# Side-chain replacements in a nanobody against a Prevotella protein

The target is a cyclic nucleotide-binding domain-containing protein from Prevotella, possibly a single domain of it. The binder is a 120-residue nanobody.

Target sequence: MLQIYNKLLELPLFLGIDRADLAQIVDKTRFGFLKLEPNQTLVEENQKCQLLYFLMSGQMIAQTHSDNRRYSIIEQFHAPNIIQAEHFFGFSQRYTKTFTARTDCSLLSLDKNEVLRLASQHLIFQLNLLGTLATGSQRGSRILWHNEPTTLREQFVRFVVQRCMRPAGEKTINIRMKDLAAELHAPRLNISSLLNSLQADNLLTLSRGRIVIPALEKLIQE

Starting nanobody: QLQLVESGGGLVQAGGSLRLSCTASGRTSLMGWFRQGPGKEREFVARILSFLDDIYYADSVKGRFTISRDNAKNTLYLQMNSLKSEDTAVYYCAAPGVRFRLSEGVYDSWGKGTRVTVSS

Numbering runs sequentially along each chain and follows no antibody scheme. The site on the target spans helical residues such as Ile4, Lys7 and Asp27, a loop carrying Arg30 and Phe31, and strands bearing Phe33, Met56 and Ser106.

Every structure and binding effect here is computed rather than measured. Each step is compared with the baseline, the best design up to that point.

## Step 1: F100M

Problem: Is F100M harmful or helpful to the complex?

Solution: Harmful, by prediction. Binder Phe100 pairs its backbone with target Phe31 and rests against target Phe33. The methionine variant cannot be placed reliably. Since methionine offers the same backbone groups, the missing aromatic ring is the likely cause. Phe100 stays.

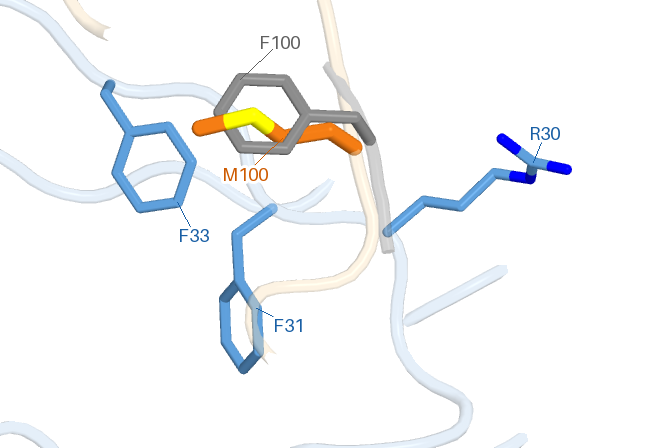
F100M, with the old side chain gray, the new one orange, and target Arg30, Phe31 and Phe33 blue. Only one of the repeated predictions is pictured each time, with dashes for its possible hydrogen bonds; the text counts only contacts that most of the models share.

## Step 2: R99Y

Problem: Is complex formation favoured or disfavoured by R99Y?

Solution: Disfavoured in the model. Binder Arg99 forms a salt bridge with target Asp111 and lies against Phe31 and Gly32. Tyrosine yields no dependable structure, but it lacks the positive charge, which may account for the setback. Arg99 is kept.

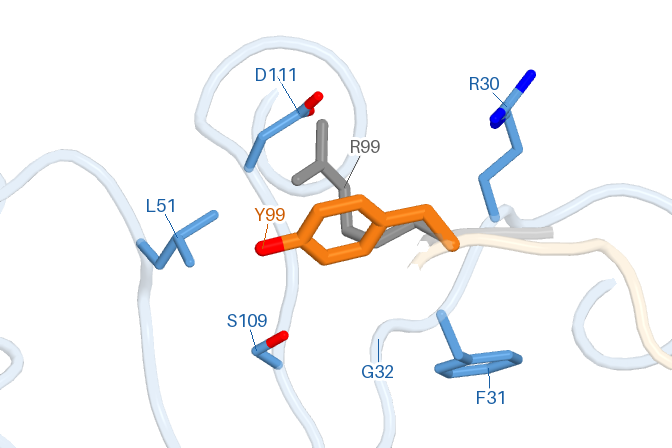
R99Y beside target Phe31, Gly32 and Asp111.

## Step 3: R101Q

Problem: Is predicted binding lower or higher after R101Q?

Solution: Lower. Binder Arg101 hydrogen-bonds to the backbone of target Lys28 and lies along Lys28 and Arg30. The shorter glutamine may fail to reach, though its arrangement is uncertain. The baseline holds.

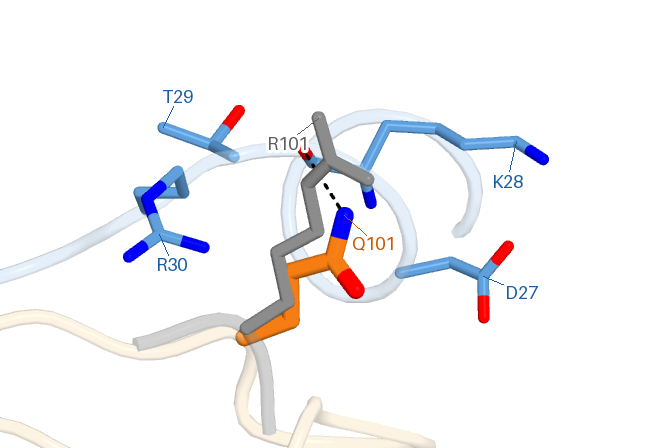
R101Q with target Asp27, Lys28, Thr29 and Arg30.

## Step 4: L52A

Problem: Would L52A help or hurt the interaction?

Solution: It is expected to hurt. Binder Leu52 nestles against Ile4 and Lys7 on a target helix. The alanine variant has no trustworthy geometry, and a lone methyl probably covers too little of that surface. Leucine remains.

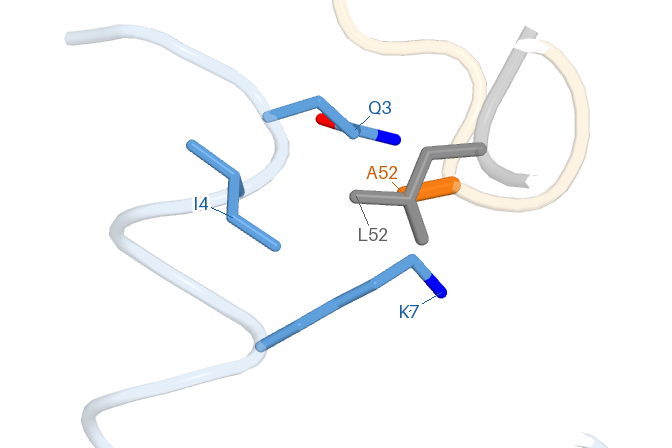
L52A near target Gln3, Ile4 and Lys7.

## Step 5: D54L

Problem: Does D54L make the binder stickier?

Solution: No, it is predicted to be less sticky. Binder Asp54 hydrogen-bonds to the backbone of target Met1. Leucine's side chain cannot do so, a plausible explanation, although the new complex is too uncertain to inspect. Asp54 is retained.

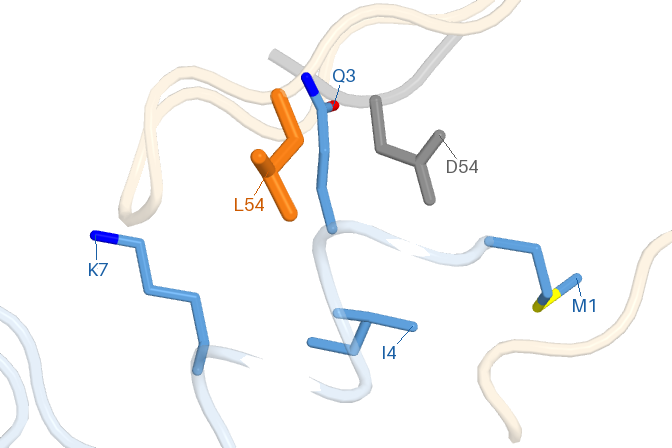
D54L with target Met1, Gln3, Ile4 and Lys7.

## Step 6: L52G

Problem: Would L52G disrupt binding?

Solution: Yes, modelled binding is disrupted. Glycine removes the side chain that meets target Ile4 and Lys7 and may also loosen the binder's loop. No clear bound arrangement emerges, and the starting design is still the baseline.

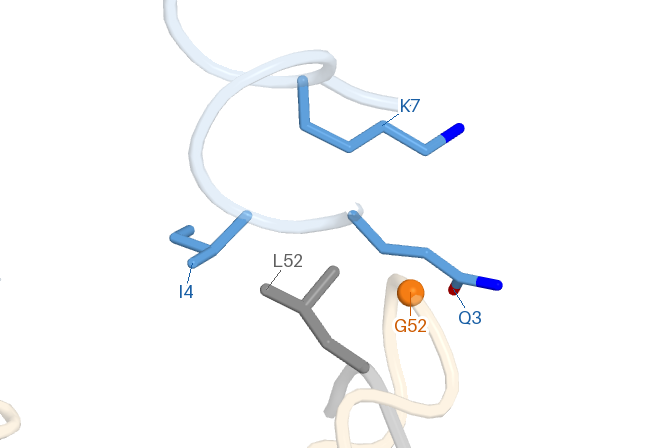
L52G facing target Gln3, Ile4 and Lys7.

## Step 7: F51I

Problem: Is F51I harmful or helpful to the complex?

Solution: Helpful, by a large predicted margin. Binder Phe51 touches target Phe33, Lys35, Met56, Ser106 and Leu107. Isoleucine gives up Met56 and Leu107 and adds Leu34.

Its neighbours gain too: binder Leu52 reaches target Met56, and binder Asp54 meets target Gln3 and hydrogen-bonds to its backbone. Binder Leu102, however, loses target Met1 and Phe33. The smaller, branched side chain seems to let its loop settle more snugly. F51I joins the baseline.

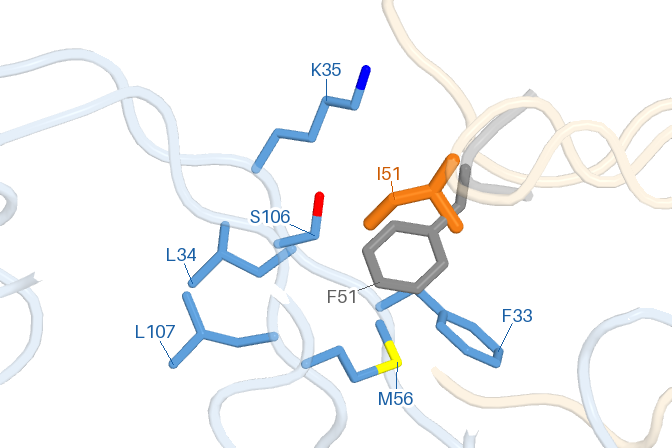
F51I among target Phe33, Leu34, Lys35, Met56, Ser106 and Leu107.

## Step 8: L52F

Problem: Is complex formation favoured or disfavoured by L52F?

Solution: Disfavoured, as computed. Phenylalanine keeps leucine's contacts with target Ile4, Lys7 and Met56 and adds Phe33. Yet binder Ile51 loses target Leu34, and binder Asp54 loses its packing against target Gln3 and a hydrogen bond to the Ile4 backbone. The ring apparently makes room at its neighbours' expense, so Leu52 stays.

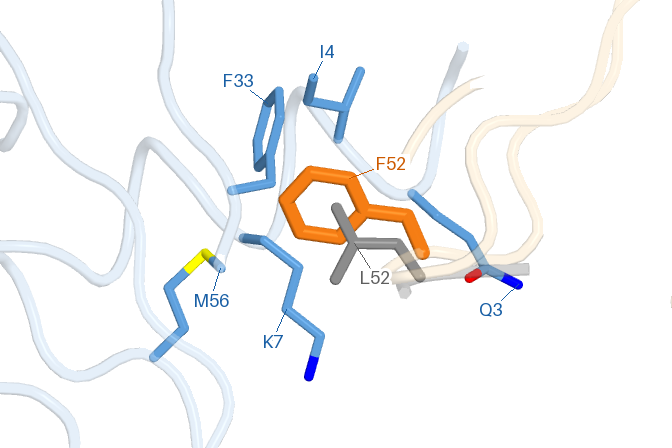
L52F with target Gln3, Ile4, Lys7, Phe33 and Met56.

## Step 9: L52G

Problem: With Ile51 in the binder, is predicted binding lower or higher after L52G?

Solution: Far lower. Binder Leu52 now spans target Ile4, Lys7 and Met56, whereas the glycine variant finds no convincing placement. Together with the alanine and phenylalanine results, this suggests a space suited to a medium-sized hydrophobic group. The baseline is unchanged.

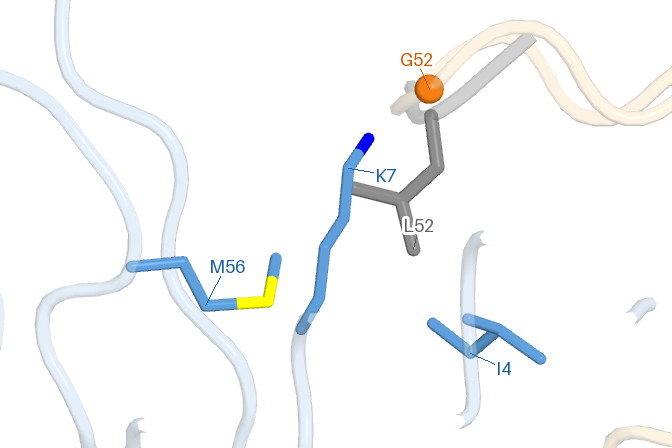
L52G beside target Ile4, Lys7 and Met56.

## Step 10: V98E

Problem: Would V98E help or hurt the interaction?

Solution: It is predicted to help. Valine and glutamate alike only graze target Phe31 and Gly32, and binder Ile51 loses touch with target Leu34 and Lys35. These contacts do not explain the gain. V98E is carried forward.

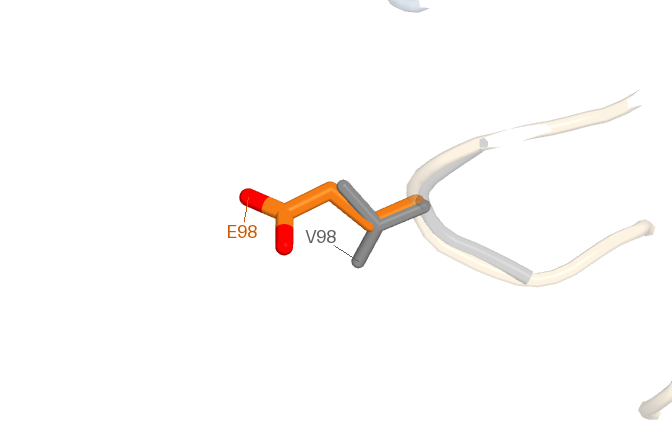
V98E, with no target residue near enough to draw.

## Step 11: L49N

Problem: Does L49N make the binder stickier?

Solution: No, far less sticky in the model. Binder Leu49 leans on target Phe33. The asparagine variant's position is unresolved, but a polar amide is presumably a poor substitute for hydrocarbon against that ring. Leu49 is kept.

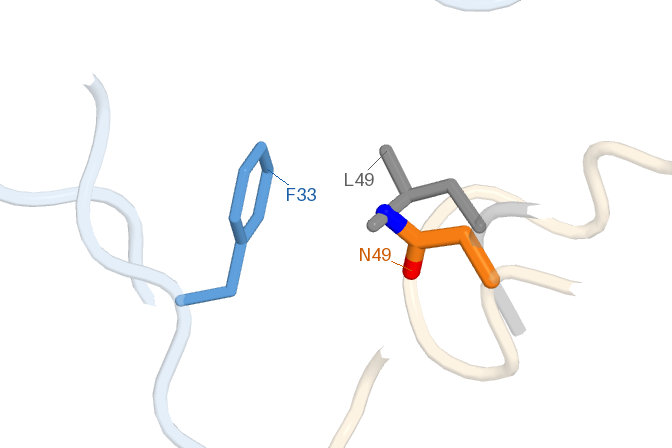
L49N next to target Phe33.

## Step 12: I51F

Problem: Would I51F disrupt binding?

Solution: Yes, predicted binding falls sharply. In this baseline, binder Ile51 touches target Phe33 and Ser106. Phenylalanine adds Lys35, Met56 and Leu107, while binder Arg99 gains target Gly32 but loses its hydrogen bond to the Ser109 backbone. As in step 7, the ring touches more yet fares worse, perhaps because its bulk shifts the rest of the interface. Ile51 remains.

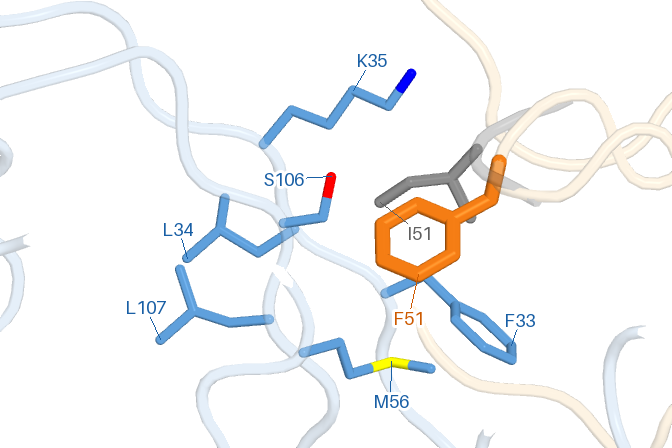
I51F among target Phe33, Lys35, Met56, Ser106 and Leu107.

## Step 13: V106D

Problem: Is V106D harmful or helpful to the complex?

Solution: Helpful, by prediction. Binder Val106 makes no consistent contact, whereas aspartate forms a salt bridge with target Arg30. Binder Ile51 also regains target Lys35. The new charge pair probably drives the gain, and the replacement enters the baseline.

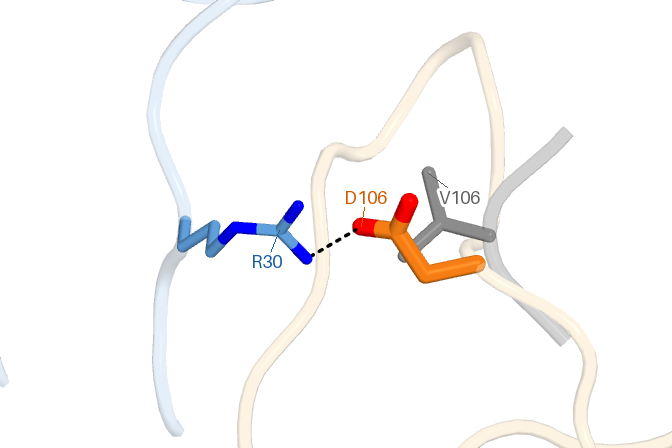
V106D with target Arg30.

## Step 14: R99Y

Problem: On this baseline, is complex formation favoured or disfavoured by R99Y?

Solution: It is predicted to be disfavoured. Binder Arg99 here touches target Phe31 and Leu110 and hydrogen-bonds to the backbone and side chain of Ser109. Tyrosine instead rests against target Phe31, Gly32 and Leu51, without those bonds. Packing against target Asp27 also passes from binder Ser103 to Arg101. Lost polar contacts could explain both tests of this replacement, and Arg99 stays.

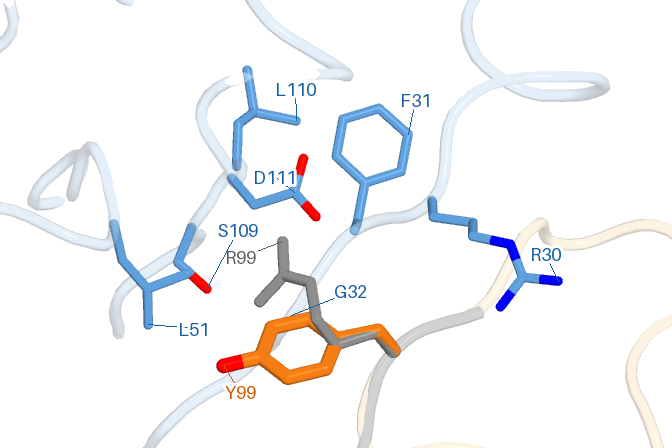
R99Y with target Phe31, Gly32, Leu51, Ser109 and Leu110.

## The design with F51I, V98E and V106D

The best design in the series carries these three replacements and is predicted to bind far better than the start, with a confidently modelled interface.

Final nanobody: QLQLVESGGGLVQAGGSLRLSCTASGRTSLMGWFRQGPGKEREFVARILSILDDIYYADSVKGRFTISRDNAKNTLYLQMNSLKSEDTAVYYCAAPGERFRLSEGDYDSWGKGTRVTVSS

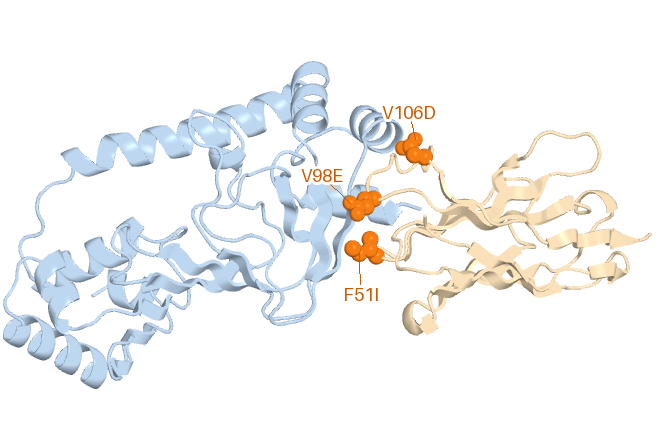
The whole final complex, with the target pale blue, the binder pale orange, and side chains that differ from the start as orange spheres.

## What this target wants from a binder

The predictions favour well-fitted hydrophobic side chains around target Phe33, Ile4 and Met56: leucine at binder positions 49 and 52, isoleucine at 51 and phenylalanine at 100. Binder Leu102 shares this patch, though no replacement tests it.

Around that core, they favour polar partners. Binder Asp54 bonds to the target's N-terminal backbone, Arg99 to target Ser109, and Asp106 pairs with target Arg30. Arginine is preferred to glutamine at binder position 101, and glutamate to valine at 98, the latter for no evident structural reason.

The predictions argue against phenylalanine at binder positions 51 or 52, tiny side chains at 52, asparagine at 49, leucine at 54, tyrosine at 99 and methionine at 100. A larger side chain that touches more of the target can still be the poorer choice when other residues lose their contacts.